Reshaping a nanobody interface on glutathione peroxidase

A leucine stands out from a surface loop of glutathione peroxidase, forming a hydrophobic ridge with a nearby isoleucine and phenylalanine. This enzyme is the target, and the binder is a 122-residue nanobody that sits over the ridge. Every structure and every effect on binding described here is a computational prediction, not a measurement.

The target sequence is: MSSDVPESFYDLKPLDKKSQQFDFHQLEGKVVLVVNVASKCGFTPQYKGLEELYKTYHDQGLEILGFPCNQFGRQEPGTDEEIASFCTLNYGVTFPVLKKIDVNGDHADPVYKFLKSKKAGILGFRGIKWNFEKFIIDKQGNVFQRYSSMSTPETLDADIAKLLA

The starting nanobody, numbered sequentially rather than by an antibody scheme, is: QVQLVESGGGLVQAGGSLRLSCAASGFTSSIIGMAWFRRAPGKEREFVAAIDMVPDRTFYTDSVKGRFTISRDHAKNTVSLQMNSLRPEDTAVYYCAAEALIKTTGRTKRYWGQGTRVTVSA

A model of the two together, with the target as the first chain:
């Protein structure tokens, strides 16, 4: 690989839905939940649980970042504007949903190259396996834990509360 | 109470075939992936093949691609490994593994079977 992934989570600068940099330095001191999402997935109802965590913990220092991704069954084909409208209209999402990206392969976004390098998934696999995998990053920028698509947002509550304490 | 029981190991000539089975029982948590690992004499346990439960996708280490096939039986909660074109270097103890979701934490736990011995003679 001819390019480097930053060593710090806070040096990451993915694009928002308007293709402007979302500088992760603004996340210092926060607990961050990163999720690859899709609007046409059987797990799409998880948006509701993610929004409930956001409402509960945002004022205490939780940030949630949704990254739309079309790599799993082509379940996120829409434009960034259509994706954002879908999230708001159908699930009342108020946390940031950023620009659609790849999470696997040579063109994977640096955010996901970083996250995968820090935590393996089930059975030791590092690649993202499906929609709605979750990563929690602690207040110091360390990847605390990775959760499979089958882990509902509600089950992450205890880890989030602990890390915010 | 949680058990993974392997079967189907044995002695086979090079070029031959074997089918391993692994039956899972006693799980109160959802199994979300199953895999086969192997340990050759003097070596560390290594990945062979895996099958995700959602979606139903398969993965293989390079040395077994095209020769081994992992599959599952949803009704019996079993996973199988069909091993064709066996080579002496496939000689190992083969272990079944399962990853189960812990609903209270969203984390997973890996469970291991006892292993079944496969010997491939020249």
């Amino acid at each position: 690989m001819s390019s480097d992934v930053p060593e710090s989570f806070y040096d990451l600068k993915p694009l928002d839905k308007k293709s402007q940099q979302f500088d992760f330095h603004q996340l210092e001191g926060k607990v961050v939940l990163v999720v690859n999402v899709a609007s046409k997935c059987g797990f799409t109802p998880q948006y509701k649980g993610l929004e409930e965590l956001y409402k509960t913990y945002h004022d205490q220092g939780l940030e949630i970042l949704g990254f739309p991704c079309n790599q799993f069954g082509r379940q996120e084909p829409g434009t960034d504007e259509e994706i954002a409208s879908f999230c708001t209209l159908n699930y009342g999402v108020t946390f940031p949903v950023l620009k659609k990206i790849d999470v696997n392969g040579d063109h994977a976004d640096p955010v996901y190259k970083f996250l995968k390098s820090k935590k393996a998934g089930i059975l030791g696999f590092r690649g993202i396996k499906w929609n709605f995998e979750k990563f929690i990053i602690d207040k110091q920028g360390n990847v605390f834990q990775r959760y499979s698509s089958m882990s509902t947002p509600e089950t992450l509550d205890a880890d989030i509360a602990k890390l915010l304490a | 109470q949680v058990q993974l029981v392997e079967s189907g190991g044995g002695l086979v000539q090079a070029g031959g075939s074997l089918r391993l089975s692994c039956a899972a029982s006693g799980f109160t948590s959802s199994i979300i992936g199953m895999a086969w690992f192997r340990r050759a004499p003097g070596k560390e346990r290594e990945f062979v093949a895996a099958i995700d439960m959602v979606p139903d996708r398969t993965f293989y280490t390079d040395s077994v691609k095209g020769r081994f096939t992992i599959s599952r039986d949803h009704a019996k909660n079993t996973v199988s490994l069909q091993m064709n074109s066996l080579r002496p270097e496939d000689t190992a103890v083969y272990y079944c593994a399962a990853e189960a979701l812990i609903k209270t934490t969203g984390r997973t736990k890996r469970y291991w079977g006892q292993g079944t011995r496969v010997t491939v003679s020249a």

At the outset, binder I32, A35, F47, A50, F59, E99 and R110 surround the target ridge of I122, L123 and F125. CDR2 also meets target K129, W130 and M150, while CDR3 reaches past target S151 to a salt bridge between binder R107 and target D159. Each trial alters the parent sequence, meaning the best design so far.

Trial 1 makes V54I and P55I in CDR2, and the pair is predicted to be harmful. In the parent sequence, V54 rests on target M150 and P55 on target W130, but the variant cannot be placed reliably. Added bulk or the loss of proline's constraint on the loop could be responsible. Neither change is kept.

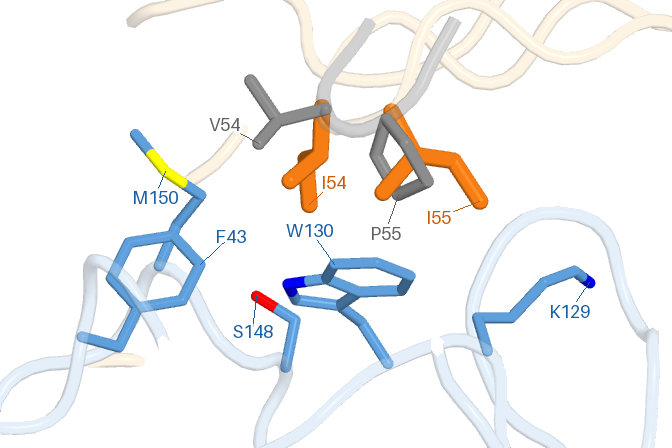
V54I and P55I are shown near target F43, K129, W130 and M150, with old side chains gray, new ones orange and target residues blue. Dashes in these pictures mark polar contacts in a single prediction; the discussion ignores those that don't recur across predictions.

Trial 2 combines I32V in CDR1 with F59P in CDR2 and is predicted to be helpful. V32 keeps the isoleucine's contacts with target I122 and M150. P59 still lies against target F125 but gives up target K129, and binder V54 gains target W130. Smaller side chains may let the surfaces settle together, though neither change can be credited alone. Both enter the parent sequence.

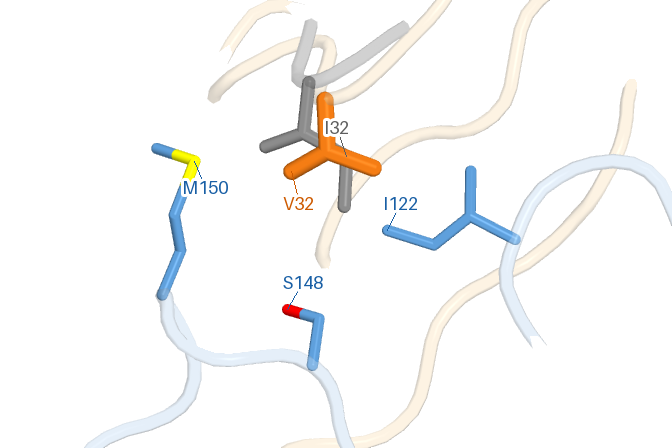
I32V is shown with target I122, S148 and M150.

In trial 3, A50V in CDR2 and G106R in CDR3 are predicted to be very harmful, and both are dropped. A50 normally touches target F125, and the backbone of G106 hydrogen bonds to target S151. The variant has no dependable pose, so crowding at either spot is only an inference.

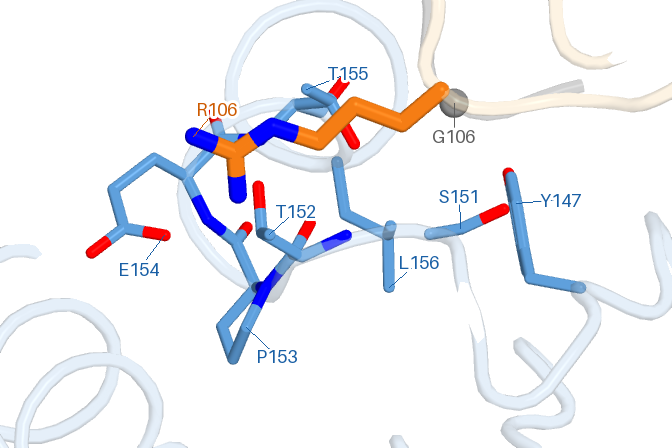
G106R, laid onto the earlier design's pose, is shown with target Y147, S151, T152 and T155.

Trial 4 brings L101I and R110L into CDR3, with a harmful predicted effect. Residue 101 still meets target M150 and residue 110 still meets target L123, but binder E99 loses its packing against L123 and binder R107 leaves target Y147. The cost may come from a shift in the rest of the loop. The parent sequence stands.

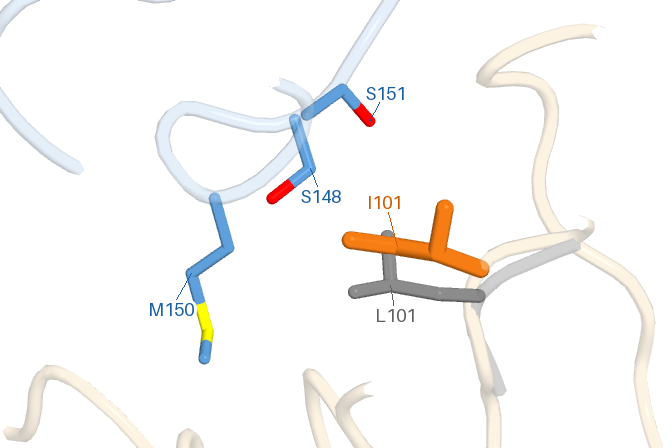
L101I is shown with target S148, M150 and S151.

Trial 5 pairs P55M with G106T and is predicted to be strongly harmful. The proline had been lying against target K129 and W130, and the glycine bonding to target S151; now no convincing arrangement emerges. Methionine may loosen CDR2, or a branched threonine may not fit where glycine does. Both changes are discarded.

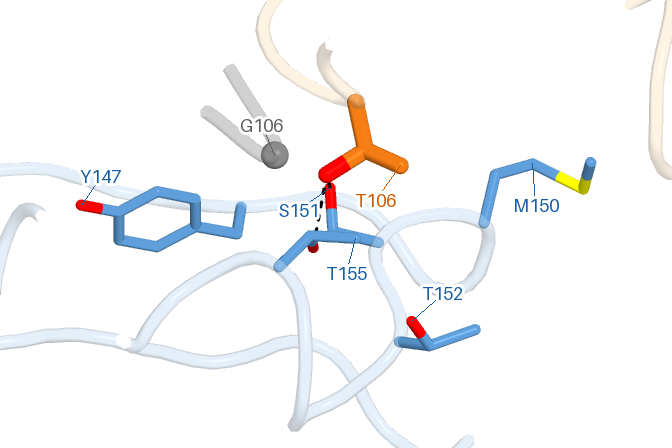
G106T is shown with target Y147, M150, S151, T152 and T155.

Trial 6, G33A in CDR1, is predicted to be helpful. Glycine only grazes target L123, whereas alanine packs against it, although binder A50 loses its contact with target F125. The added methyl group probably fills a small gap beside the leucine, burying more nonpolar surface. A33 is carried forward.

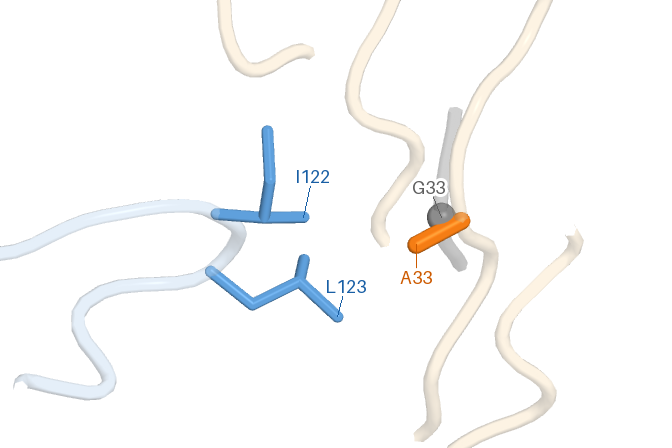
G33A is shown with target I122 and L123.

For trial 7, V54D with L101V, the predicted effect is harmful. V54 had nestled among target F43, W130 and M150, while aspartate only brushes target K129 and W130. V101 retains target M150 and S151. Elsewhere, binder P55 loses target K129, binder S30 and M53 gain target M150, and M53 also gains target S149. A carboxylate is costly to bury in a hydrophobic patch, making D54 the likelier culprit. Neither change stays.

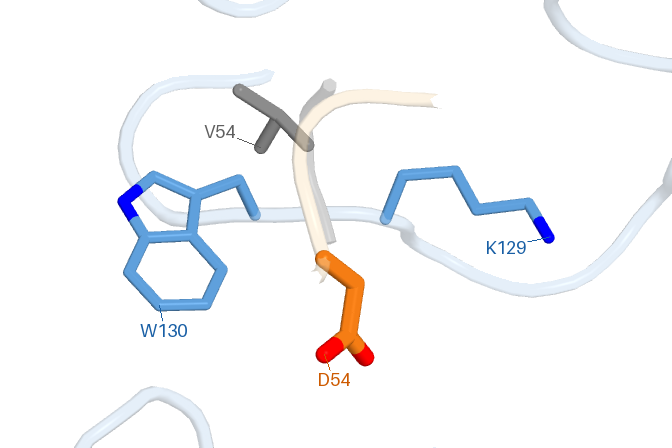
V54D is shown with target K129 and W130, with the old binder laid onto the new pose.

Trial 8 makes S30L in CDR1 and E99V in CDR3, a combination predicted to be very harmful. S30 has no consistent partner, but E99 lies against target I122 and L123 and hydrogen bonds to the L123 backbone. A valine side chain cannot make that bond, which may be why the variant finds no reliable pose. It is set aside.

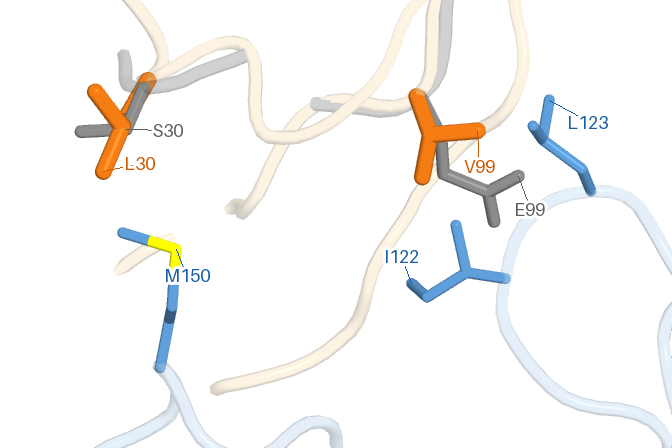
E99V and S30L, laid onto the earlier design's pose, are shown with target I122, L123 and M150.

Trial 9, R57N in CDR2, is predicted to be harmless but no improvement. R57 hydrogen bonds to the backbone of target K129 in the starting design, yet by now it has no lasting contact, and asparagine makes none either. Binder P59 picks up target F125 without evident benefit. The parent sequence keeps its arginine.

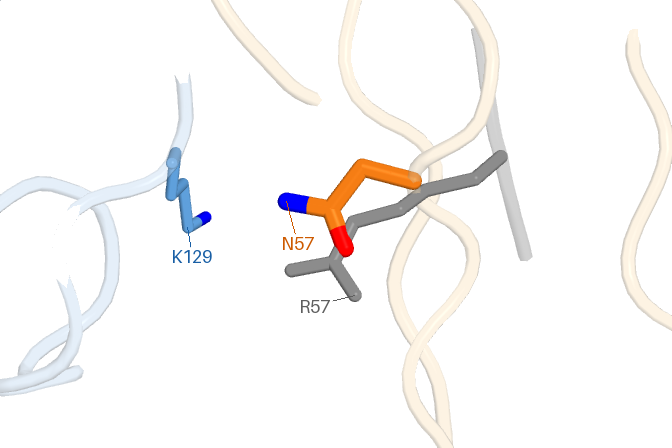
R57N is shown with target K129.

In trial 10, V54F and R110S together are predicted to be severely harmful. F54 holds target W130 but loses the valine's contacts with target F43 and M150, and S110 scarcely reaches target L123, where arginine had packed. Binder V32 also comes off target I122, and binder A33 and A35 off L123. The large ring may prop the surfaces apart, or the short serine may leave the ridge unsupported. Both are rejected.

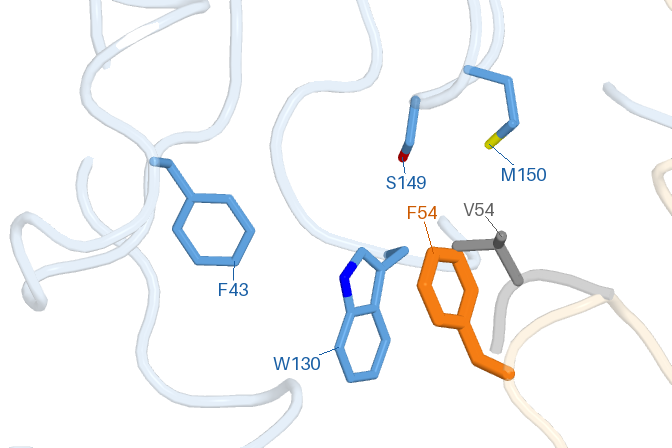
V54F is shown with target F43, W130, S149 and M150.

Trial 11 makes D52I in CDR2, which is predicted to be helpful. Aspartate had formed a salt bridge with target K129. Isoleucine gives that up, but still packs against the lysine and adds target F125. Binder P59 also gains F125, while binder E99 loses its packing on target L123. Lysine has a long aliphatic stem, and covering it along with the phenyl ring is apparently worth more than the charge pair. I52 joins the parent sequence.

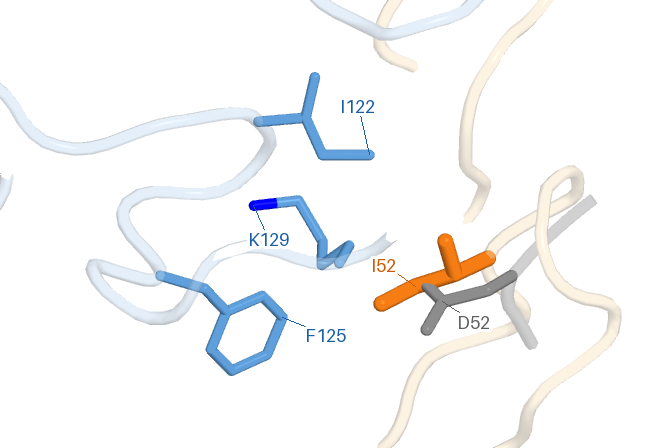
D52I is shown with target I122, F125 and K129.

Trial 12 combines E99V and G106I, and the predicted effect is very harmful. Both CDR3 positions supply hydrogen bonds in the parent sequence, E99 to the backbone of target L123 and G106 to target S151. With no trustworthy pose for the variant, the damage cannot be divided between them. Neither is kept.

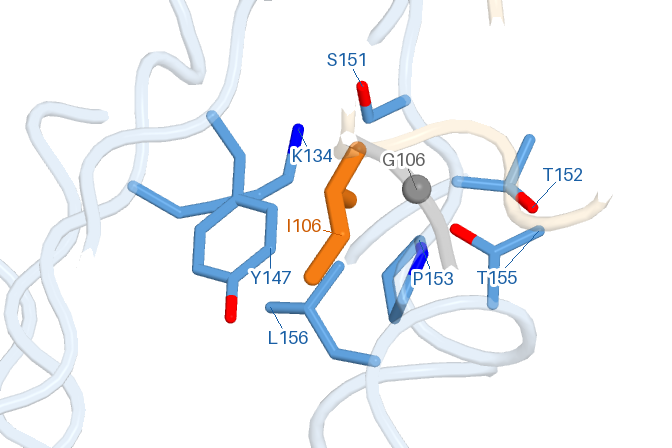
G106I, laid onto the earlier design's pose, is shown with target K134, Y147, S151 and T155.

Trial 13, P55G, is predicted to be harmless, leaving the design about level. Proline's packing on target K129 and W130 dwindles to a glancing touch on W130. In possible compensation, binder I52 gains target I122, binder V54 gains target S149, and binder E99 regains target L123. The parent sequence is unchanged.

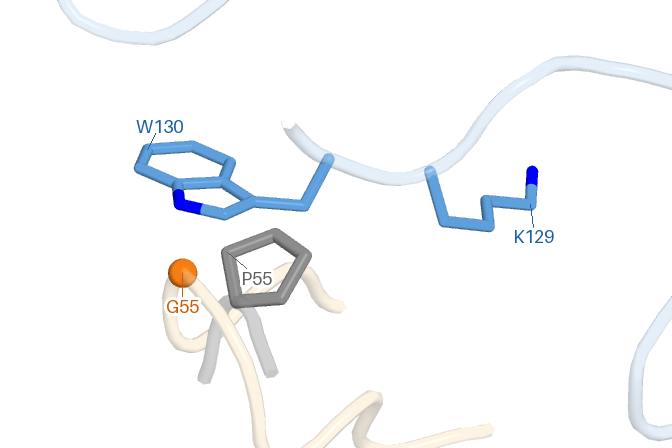
P55G is shown with target K129 and W130.

Trial 14 repeats R57N, now in the presence of I52, and again it is predicted to be harmless, with no gain. Neither arginine nor asparagine engages the target consistently, which fits the indifference. R57 remains.

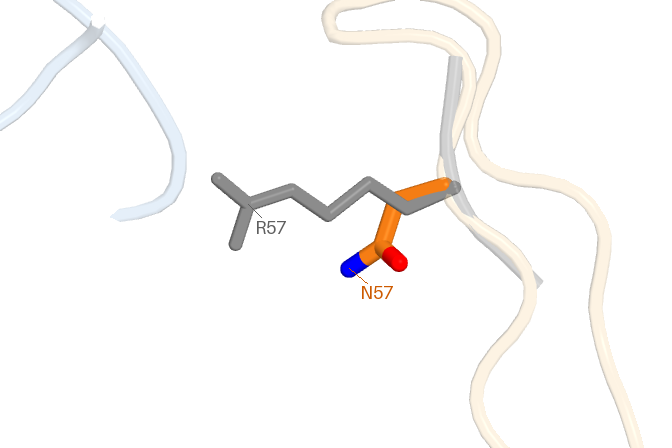
R57N is shown with no target residue near enough to draw.

In trial 15, V54A with P55G is predicted to be helpful. A54 keeps target F43 and W130 while releasing target M150, and G55 only skims W130, where proline had packed on both it and target K129. Binder I52 gains target I122, and binder R57 now leans on W130. Since P55G alone is neutral in the same parent sequence, the gain points to V54A, at least beside glycine. A slimmer loop may seat more easily. Both changes are adopted.

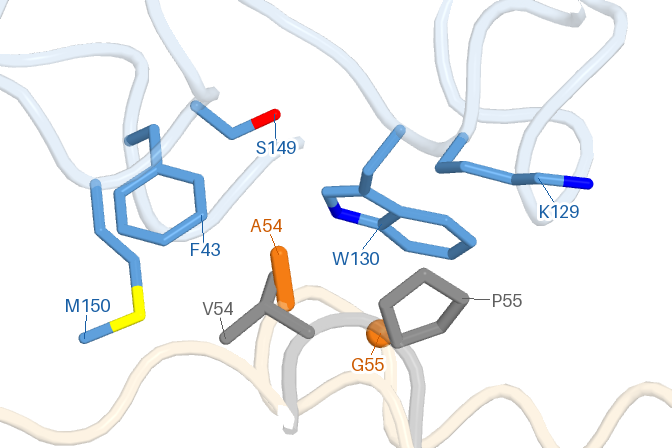
V54A and P55G are shown with target F43, K129, W130, S149 and M150.

Trial 16 makes E99V by itself, and it is predicted to be very harmful. The glutamate had packed on target I122 and bonded to the backbone of target L123; without it, the nanobody has no well-defined placement. This isolates the change shared by trials 8 and 12, and suggests that the ridge needs a partner for its backbone NH as well as nonpolar cover. E99 stays.

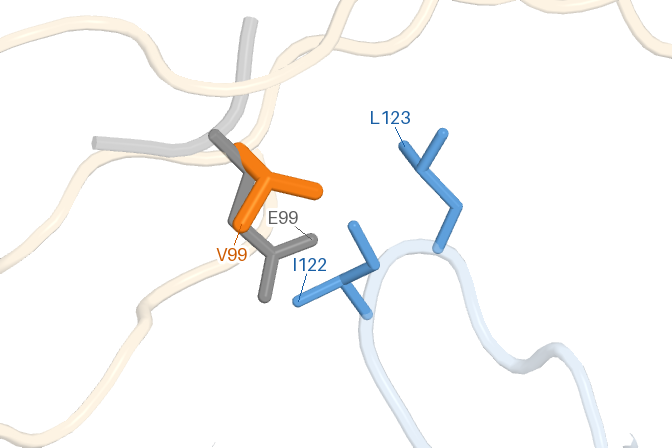
E99V is shown with target I122 and L123.

Trial 17 places T104Y and R110I in CDR3 and is predicted to be harmful. Tyrosine, like threonine, only grazes target T155, while I110 loses the arginine's hold on target L123. That loss is the more visible explanation, since isoleucine lacks arginine's reach, but the tyrosine may contribute. Neither change is carried forward.

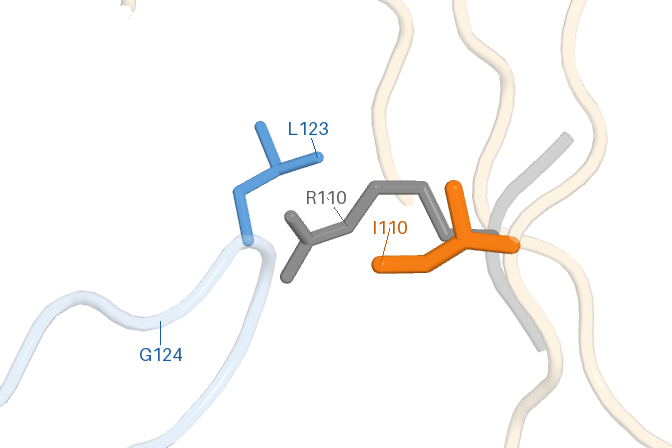
R110I is shown with target L123 and G124.

Trial 18, K103S in CDR3, is predicted to be harmless, without any advantage. Lysine and serine both make only marginal contact with target T155, so the side chain seems to matter little at this edge of the site. The parent sequence is retained.

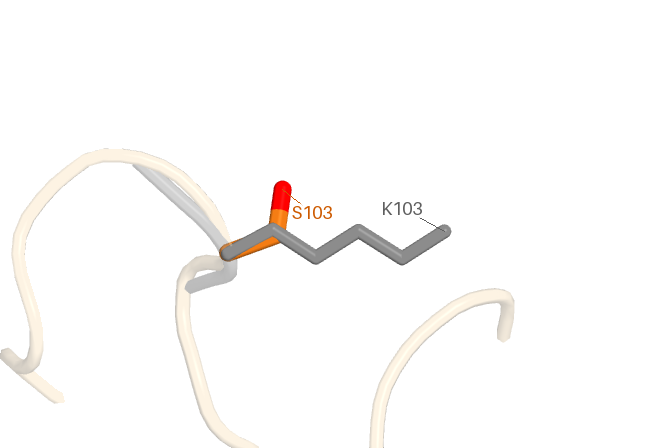
K103S is shown with no target residue near enough to draw.

The best design overall comes from trial 15 and carries I32V, G33A, D52I, V54A, P55G and F59P. It is predicted to be far better than the starting nanobody, and its interface is modelled with confidence.

Its sequence is: QVQLVESGGGLVQAGGSLRLSCAASGFTSSIVAMAWFRRAPGKEREFVAAIIMAGDRTPYTDSVKGRFTISRDHAKNTVSLQMNSLRPEDTAVYYCAAEALIKTTGRTKRYWGQGTRVTVSA

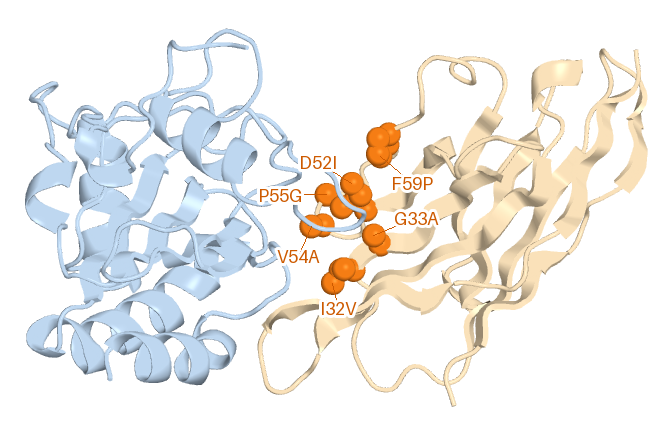
The whole final complex is shown with the target pale blue, the binder pale orange and the side chains that differ from the start as orange spheres.

What the predictions favor on this target is close nonpolar cover for its I122, L123 and F125 ridge. Binder V32, A33, A35, F47, I52 and P59 provide it, and the cleanest evidence is for alanine over glycine at 33 and isoleucine over aspartate at 52, even at the price of a salt bridge. Against target F43 and W130, they favor a small nonpolar residue at binder position 54, with glycine accepted beside it. Variants with isoleucine, phenylalanine or aspartate at 54 all fare worse, though each carries a second change.

In CDR3, the predictions favor keeping E99 for its hydrogen bond to the target L123 backbone, G106 for its backbone bond to target S151, L101 against target M150 and S151, and the long R110 against L123. Only E99 is tested alone, so the case for the others is less direct, and binder R107, which pairs with target D159, is never varied. Binder positions 57 and 103 tolerate the smaller polar residues tried, although 57 is tested only before it meets target W130. The things to avoid are bulk or negative charge at 54, a large or branched side chain at 106, a shorter one at 110, and above all trading the hydrogen-bonding glutamate at 99 for a hydrophobic residue such as valine.